Researcher: The target is an FCP1 homology domain-containing protein from Roseateles: MFTDFDGVLHSARGSNGRMLPFEWVTILADELAAFTDVGVCVHSSWREQFADDYLRDFLGPLASRFAGAVPRGAKAAAIAQFLHAQPRIVDALVLDDEPDEVRNCGAVILPCDPQLGISCSQTRRRLRAWLRGTAAPMS

The starting nanobody, numbered sequentially along its chain: QVQLVESGGGLVQPRGSLRLSCAASGFTGSPFFSSWYRQAPGKEREMVSTIILITDRTNYSDSVKGRFTISRDNAKNTVYLHMNSLKPEDTAVYYCNARIGRDEPWGQGTQVTVSS

Backbone model:
């Protein structure tokens, strides 16, 4: 799966006037816990400022799932390039609070509320539906 | 609206010390990272130091390693640059920058002048 940071793993502009960086990374990790074959790729603009070892650290409990950052440049094209370079990826989901920026990337888009991100129960239900339909649970 | 305000600049003799402050206001919580940059006359703005606030990882340009230290006070939403063993080539306007969600605000700058 491809994840953004702002508006997905933390609020895009602060939650209730607070900025708590990566406050929801544990929520995503818990949703993925039963699915060992789901890798996490980063398409956040933060990839243009931080090397992979920093991006892996930011992912906290998701660090072991880190499968790389997409190339620099426009997000949709960068995701498409990443998918073409990785033929083992048979299904992909893109988590983004600005879905127009990832339109036509070649993957399913799960739009996130920029204030709630993955903490939104409706978003988590849609994530679970994708996981059950495409990913193998842990054996 | 988020604002960053630098302070603590001034005139100092060579081998002297200064502490710059960058106070953040207009939001609650924490920036993801804060950085110090500097711009000398006729030169491009260059990174001096960065602190990643969730991990306390720090980074320094080669020109300041061992002389400058970045630190923070979470209670005051303030980041500091402790500058020691100052040299005339450290003369510049010092700017702070932070990453706050999608925003990367800059301060207005504070002048540091090291006499020759």
């Amino acid at each position: 799966m491809f994840t953004d940071f702002d508006g997905v793993l933390h609020s895009a502009r602060g939650s209730n006037g607070r900025m708590l960086p990566f406050e929801w990374v544990t929520i995503l990790a818990d949703e993925l816990a039963a699915f060992t074959d789901v890798g996490v790729c980063v398409h956040s603009s933060w990839r243009e400022q931080f090397a992979d070892d920093y991006l892996r650290d930011f992912l906290g409990p998701l660090a072991s799932r880190f499968a790389g950052a997409v190339p620099r440049g426009a997000k949709a094209a960068a995701i498409a390039q990443f998918l073409h370079a990785q033929p083992r990826i048979v299904d992909a989901l893109v988590l983004d609070d600005e879905p127009d920026e990832v339109r036509n990337c070649g993957a399913v888009i799960l739009p996130c509320d920029p204030q709630l991100g993955i903490s939104c129960s409706q978003t988590r239900r849609r994530l679970r539906a994708w996981l059950r339909g495409t990913a193998a649970p842990m054996s | 609206q988020v604002q960053l305000v630098e302070s603590g600049g001034g005139l100092v003799q060579p081998r002297g010390s200064l502490r710059l402050s960058c106070a953040a206001s207009g939001f609650t919580g924490s920036p993801f990272f804060s950085s110090w940059y500097r711009q000398a006359p006729g030169k491009e703005r260059e990174m001096v130091s960065t602190i990643i606030l969730i991990t306390d990882r720090t980074n320094y340009s080669d020109s300041v390693k061992g002389r400058f230290t970045i630190s923070r006070d979470n209670a005051k939403n303030t980041v500091y640059l402790h500058m020691n063993s100052l040299k005339p080539e450290d003369t510049a306007v010092y700017y702070c920058n932070a990453r706050i969600g999608r925003d990367e605000p800059w301060g207005q700058g504070t002048q540091v002048t090291v006499s020759s």

Modeller: All structures and binding changes here are computed predictions, with none measured in the lab.

Researcher: The first candidate combines I54W and N59V in CDR2 with R102A in CDR3. Ile54 rests on the target's Pro21, Phe22 and Phe58, and Asn59 has no lasting contact. Arg102 forms salt bridges with the target's Asp4, Asp97 and Glu98 and hydrogen bonds to the backbone of Asp6 and Ala12. Would you expect these mutations to help engagement?

Modeller: Yes, they should help, and this becomes the parent. Trp54 additionally reaches the target's Trp46, Val59 meets its Tyr54, and Ala102 gives up the salt bridges but keeps the backbone bond to Ala12. The pose shifts, costing CDR1 its backbone bonds to the target's Met19, while binder Tyr37 gains a hydrogen bond to Gln49. Fuller hydrophobic packing may explain the gain, but no single mutation can take the credit.

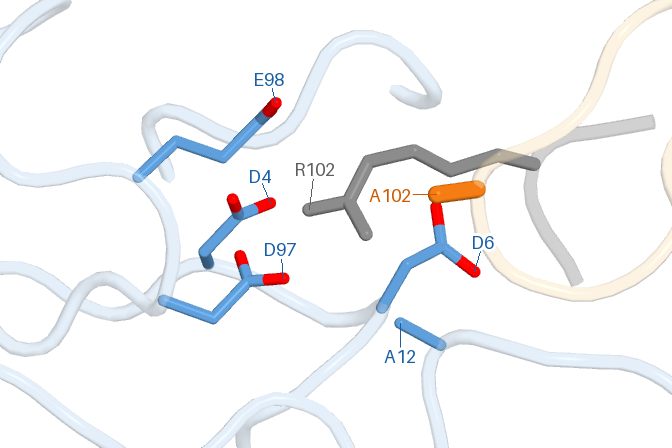
R102A, with the old side chain in gray, the new in orange, and target residues Asp4, Asp6, Ala12, Asp97 and Glu98 in blue. The close-ups each come from a single predicted structure, whose polar contacts are dashed; the text goes by what most predictions agree on, which may be fewer bonds.

Researcher: In CDR3, Arg99 makes a salt bridge with the target's Asp6, hydrogen bonds to Ser45 and lies against Trp46. Is binding preserved in the R99I variant?

Modeller: No, predicted binding falls sharply, and the parent stays. No reliable pose emerges. Isoleucine offers neither charge nor a side-chain hydrogen bond, so it probably leaves Asp6 and Ser45 without a partner.

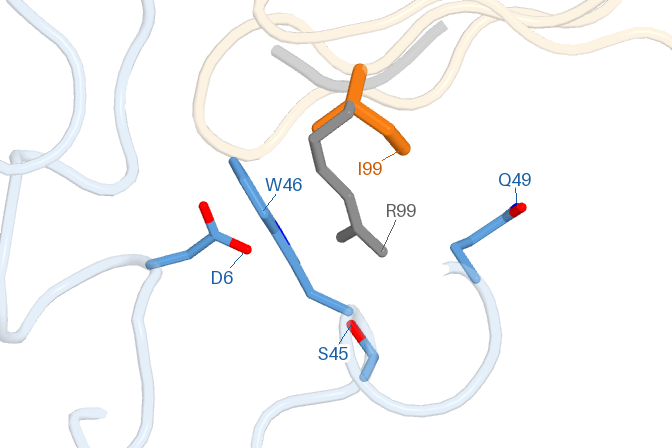
R99I beside the target's Asp6, Ser45 and Trp46.

Researcher: In CDR3, Gly101 grazes the target's Asp6, Ser11 and Ala12, while Ala102 touches Ala12 and bonds to its backbone. Do G101H and A102Y make a better or a worse binder?

Modeller: A worse one, by prediction, so both are dropped. His101 contacts the target's Ala12, Arg13 and Met19, and Tyr102 touches Ala12 and Glu98 and hydrogen bonds to Asp97. Despite the added contacts, the backbone bond to Ala12 disappears. Two bulky residues may distort the loop, though their effects can't be separated.

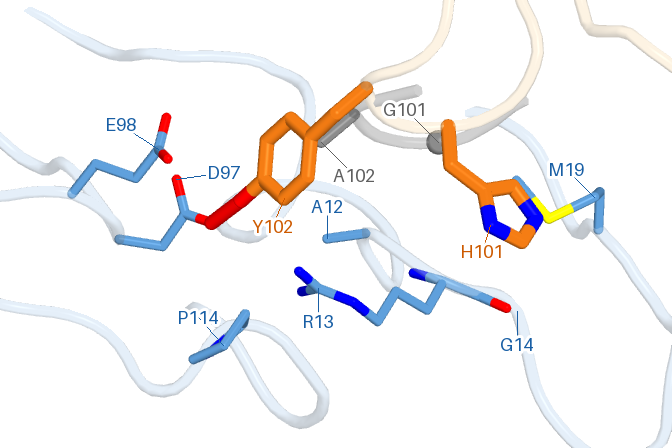
G101H and A102Y with the target's Ala12, Arg13, Met19, Asp97 and Glu98.

Researcher: The binder's Trp54 sits against the target's Pro21, Phe22, Trp46 and Phe58. Is binding preserved, improved or reduced following W54L?

Modeller: Greatly reduced in the prediction, so Trp54 stays. The variant has no convincing pose. A broad indole probably fills this aromatic patch better than leucine. Size may not be everything, since the starting design docks with isoleucine here, albeit with different neighbours.

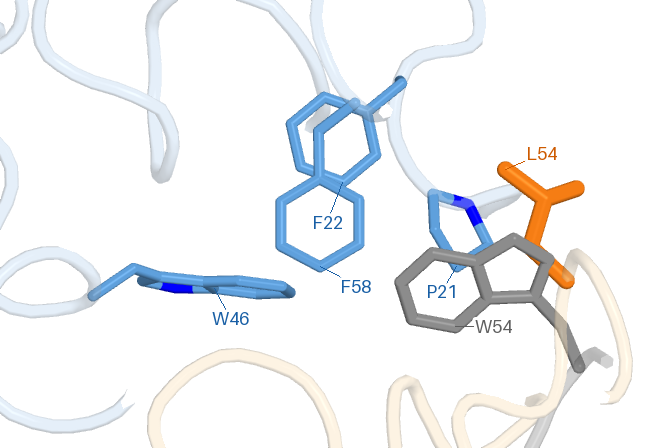
W54L among the target's Pro21, Phe22, Trp46 and Phe58.

Researcher: Gly29 in CDR1 only brushes the target's Gly17. Is G29Y affinity-enhancing, affinity-reducing or affinity-neutral?

Modeller: Predicted to be strongly affinity-enhancing, making it the new parent. Tyr29 lies along a target loop, on Gly14, Gly17, Arg18 and Met19, and binder Phe32 gains contact with Leu20. The loop's glycines leave its backbone exposed, which likely suits a flat ring.

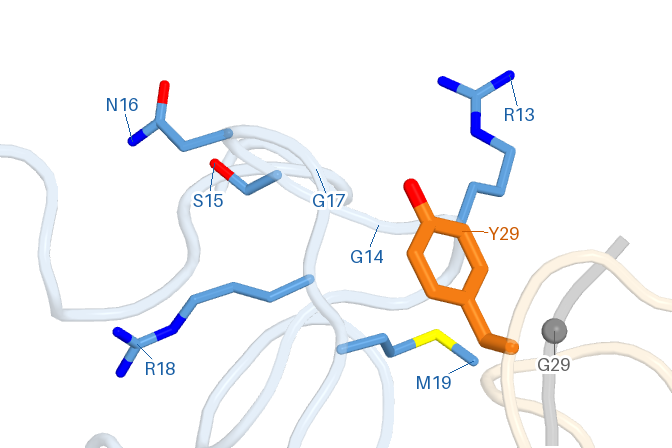
G29Y beside the target loop running from Arg13 to Met19.

Researcher: Next come F32I, W54Y and G101P. Phe32 in CDR1 contacts the target's His10, Met19, Leu20, Pro21 and Trp46. Trp54 covers the aromatic patch, and Gly101 lightly touches the target. Would you expect these to help?

Modeller: No, they should hinder engagement severely, and none is kept. The binder can't be placed with confidence. Smaller side chains at 32 and 54 could loosen the packing, and proline could constrain CDR3, but the blame can't be assigned.

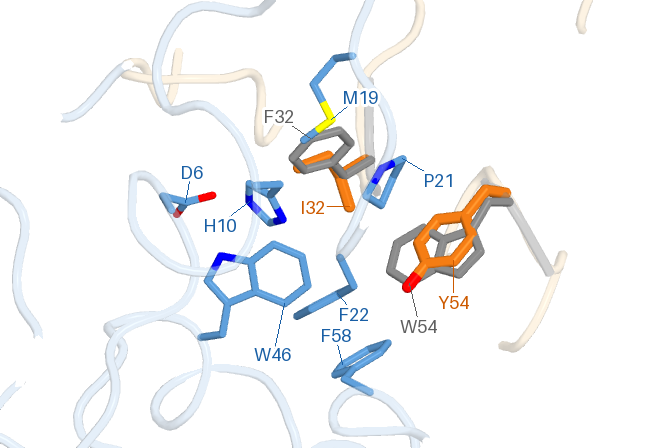
F32I and W54Y with the target's His10, Met19, Pro21, Phe22, Trp46 and Phe58.

Researcher: Phe33 in CDR1 rests on the target's Trp46, Gln49 and Phe50, and Ile52 in CDR2 on its Phe50, Tyr54 and Phe58. Arg99 pairs with its Asp6. Is binding preserved with F33L, I52V and R99W?

Modeller: No, it's predicted to be much weaker, so the parent stands. There is no trustworthy pose. Two hydrophobic contacts shrink as the charge facing Asp6 goes, and any of these changes might contribute.

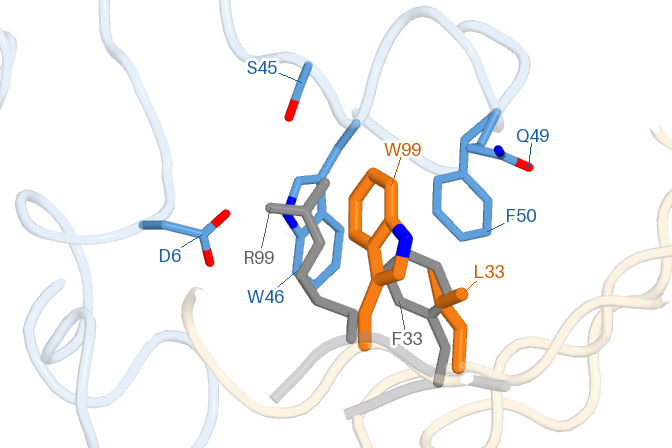
R99W and F33L near the target's Asp6, Ser45, Trp46, Gln49 and Phe50.

Researcher: The binder's Phe33 and Arg99 both touch the target's Trp46. Does F33P with R99Q give a better or a worse binder?

Modeller: A far worse one in the model, and it is set aside. Its placement is uncertain. Glutamine can hydrogen bond but can't form the salt bridge, while proline removes an aromatic ring and restricts the backbone. Either could be responsible.

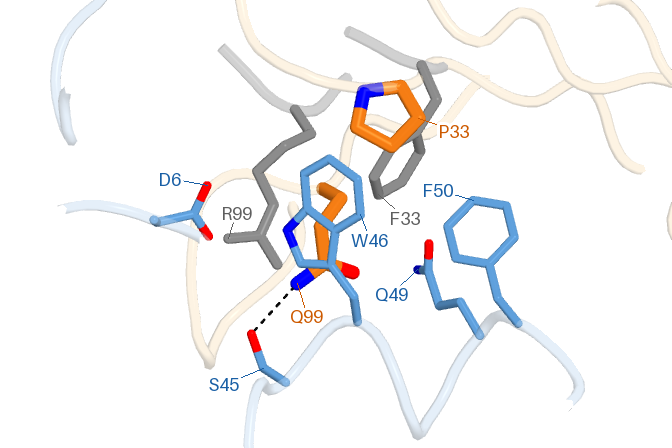
R99Q and F33P with the target's Asp6, Ser45, Trp46 and Phe50.

Researcher: The binder's Ala102 touches the target's Ala12 and shares a backbone hydrogen bond with it. Is binding preserved, improved or reduced following A102N?

Modeller: Preserved, as predicted binding hardly moves, so Ala102 stays. Asn102 keeps both interactions and adds a hydrogen bond to the target's Asp97. Elsewhere, binder Phe32 loses Leu20 and binder Ser35 loses a hydrogen bond to Gln49. The changes may cancel, or the new bond may be worth little in competition with water.

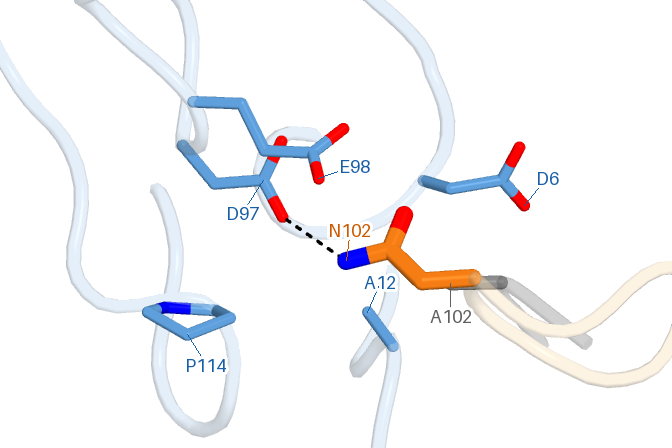
A102N with the target's Asp6, Ala12, Asp97 and Glu98.

Researcher: In CDR3, Arg99 engages the target's Asp6, Ser45 and Trp46, while Ile100 just skims Ala12 and Met19. How would you categorise R99I with I100A?

Modeller: Strongly affinity-reducing by prediction, and neither is carried forward. No dependable pose appears. R99I alone does similar damage in an earlier parent, so this says little about Ile100.

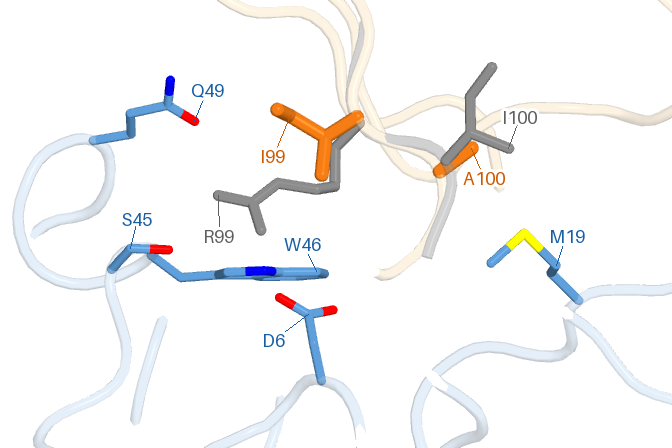
R99I and I100A near the target's Asp6, Met19, Ser45 and Trp46.

Researcher: Binder Phe33 lies on the target's Trp46, Gln49 and Phe50, and Arg99 bridges to Asp6. Would you expect F33G with R99I to help?

Modeller: No, it should greatly hinder engagement, leaving the parent unchanged. The model settles on no clear pose, plausibly because the target's Trp46 loses two partners and Asp6 loses its countercharge.

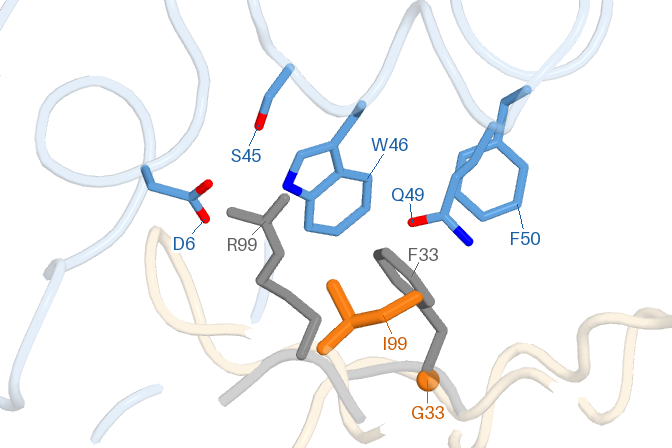
R99I and F33G, laid onto the parent's pose, with the target's Asp6, Ser45, Trp46 and Phe50.

Researcher: With Tyr29 in the parent, Arg99 still contacts the target's Asp6, Ser45 and Trp46. Is binding preserved with R99I alone?

Modeller: No, the predicted loss is large, and Arg99 stays. This time there is a pose, in which Ile99 only grazes Trp46, and the salt bridge and the bond to Ser45 are gone. Binder Thr50 gains a hydrogen bond to the target's Gln49, evidently too little to compensate. Arginine's reach and charge both seem suited to this site.

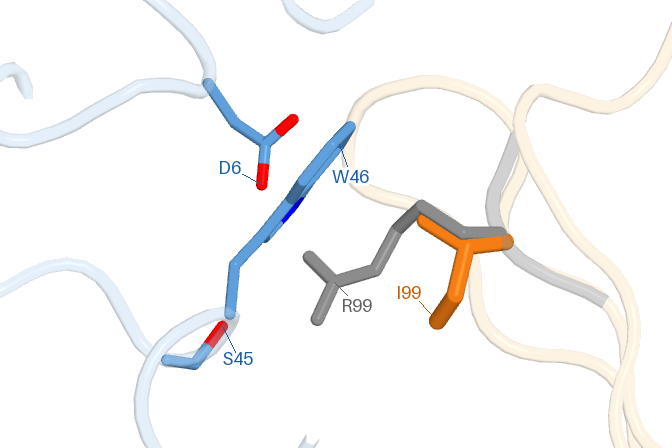
R99I facing the target's Asp6, Ser45 and Trp46.

Researcher: Binder Tyr29 covers the target's Gly14, Gly17, Arg18 and Met19, and Gly101 brushes Asp6, Ser11, Ala12 and Met19. Do Y29L and G101H make a better or a worse binder?

Modeller: A much worse one, the model predicts, so both are discarded. Leu29 holds no consistent contact, His101 scarcely reaches the target's Arg13, and binder Phe32 loses Leu20. That fits a need for the ring at 29, but His101 also appears in an earlier weakened candidate and may share the blame.

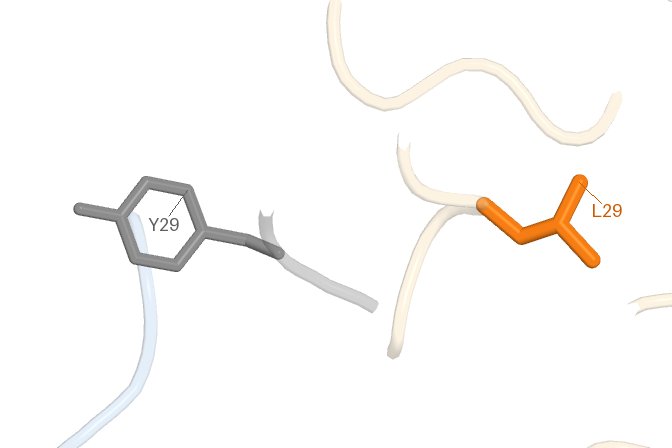
Y29L, with the old binder laid onto the new pose and no target residue near enough to draw.

Researcher: The binder's Phe33 nestles against the target's Trp46, Gln49 and Phe50. Is binding preserved, improved or reduced following F33G alone?

Modeller: Sharply reduced in the prediction, so Phe33 is retained. Gly33 makes no stable contact, and the target's Gln49 hydrogen bonds to binder Arg99 instead of Tyr37. This isolates position 33: removing the ring probably leaves a gap against the target's aromatics, and glycine may also loosen CDR1.

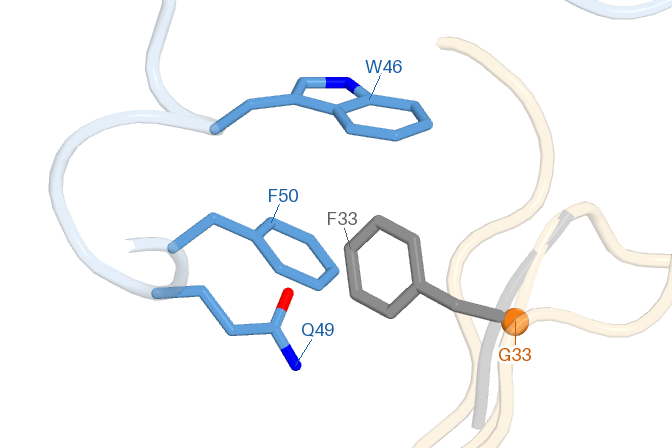
F33G beside the target's Trp46, Gln49 and Phe50.

Researcher: Thr55 and Asp56 in CDR2 have no persistent contact with the target. Is T55D with D56G affinity-enhancing, affinity-reducing or affinity-neutral?

Modeller: Affinity-enhancing by prediction, and this becomes the parent. Neither new residue holds a target contact. Binder Tyr29 adds the target's Arg13, while Ser35 loses its bond to Gln49. The contacts don't really explain the gain. Aspartate and glycine are common in tight turns, so they may support the loop carrying Trp54.

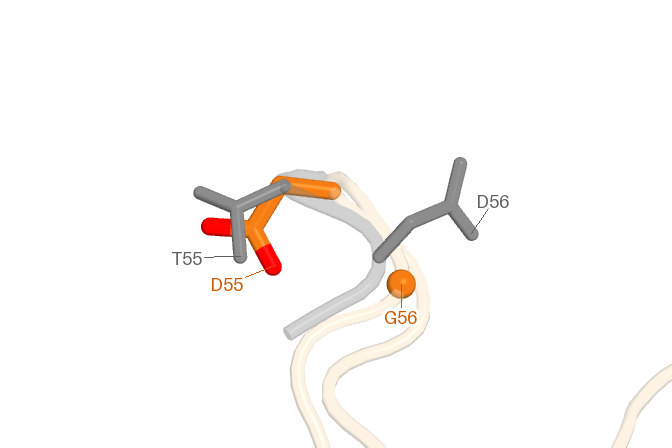
T55D and D56G, with no target residue near enough to draw.

Researcher: Binder Ala102 still touches the target's Ala12 and bonds to its backbone. Would you expect A102R, restoring the original residue, to help?

Modeller: No, predicted engagement seems unaffected, so Ala102 remains. Arg102 keeps the backbone bond and regains salt bridges with the target's Asp4, Asp97 and Glu98, but sits near its like-charged Lys75. That repulsion and the cost of shedding water may offset the bridges. Alanine, asparagine and arginine fare alike here, suggesting the shared backbone bond matters more than the side chain.

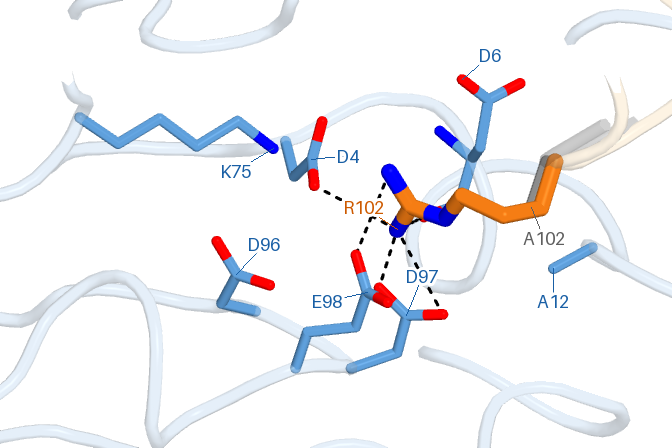
A102R with the target's Asp4, Ala12, Lys75, Asp97 and Glu98.

Researcher: In CDR1, Phe32 contacts the target's His10, Met19, Leu20, Pro21 and Trp46, Phe33 contacts Trp46, Gln49 and Phe50, and Ser35 grazes Gln49. Is binding preserved with F32W, F33V and S35E?

Modeller: No, it's predicted to drop steeply, and the parent is kept. No credible pose results. Losing the ring at 33 may suffice, though crowding by Trp32 or the charge of Glu35 could contribute.

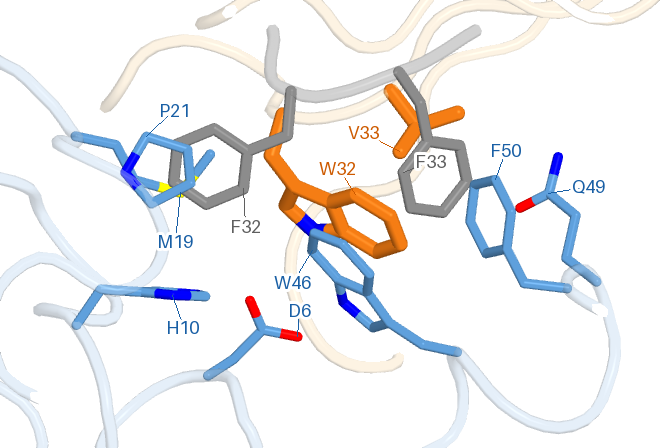
F32W and F33V with the target's His10, Met19, Pro21, Trp46 and Phe50.

Researcher: Which design is best overall?

Modeller: The one carrying G29Y, I54W, T55D, D56G, N59V and R102A. It has a confidently modelled interface and is predicted to bind far better than the start: QVQLVESGGGLVQPRGSLRLSCAASGFTYSPFFSSWYRQAPGKEREMVSTIILWDGRTVYSDSVKGRFTISRDNAKNTVYLHMNSLKPEDTAVYYCNARIGADEPWGQGTQVTVSS

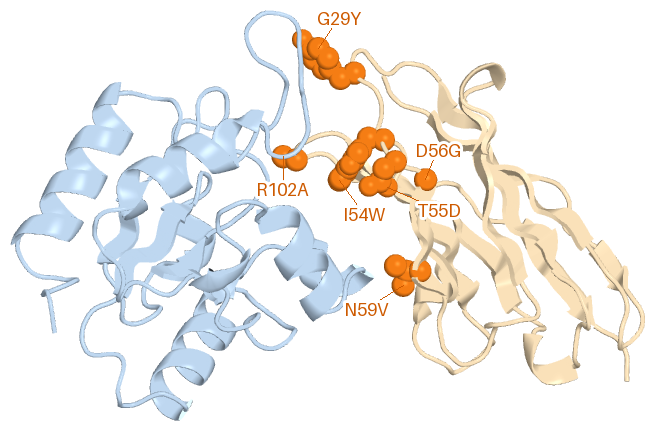
The final complex, with the target pale blue, the binder pale orange and side chains that differ from the start as orange spheres.

Researcher: What does this target want from a binder?

Modeller: The predictions favor aromatic packing alongside one well-placed positive charge. Single mutations support four binder positions: Tyr29 along the target's Gly14 to Met19 loop, Phe33 against Trp46 and Phe50, Trp54 on Pro21, Phe22, Trp46 and Phe58, and Arg99 reaching Asp6 and Ser45.

Binder Phe32, Ile52 and Val59 extend the hydrophobic surface, though none is tested alone. Arg57 and Asp103 pair with the target's Asp57 and Arg13, respectively, but are never varied. Aspartate and glycine at binder positions 55 and 56 are favored together, and 102 accepts several residues that keep its backbone bond to the target's Ala12.

The predictions argue against removing the charge at 99, trading the rings at 33 or 54 for small or aliphatic residues, and enlarging 101 and 102 together. Extra polar contacts with the target's Asp97 and Glu98 bring no predicted gain.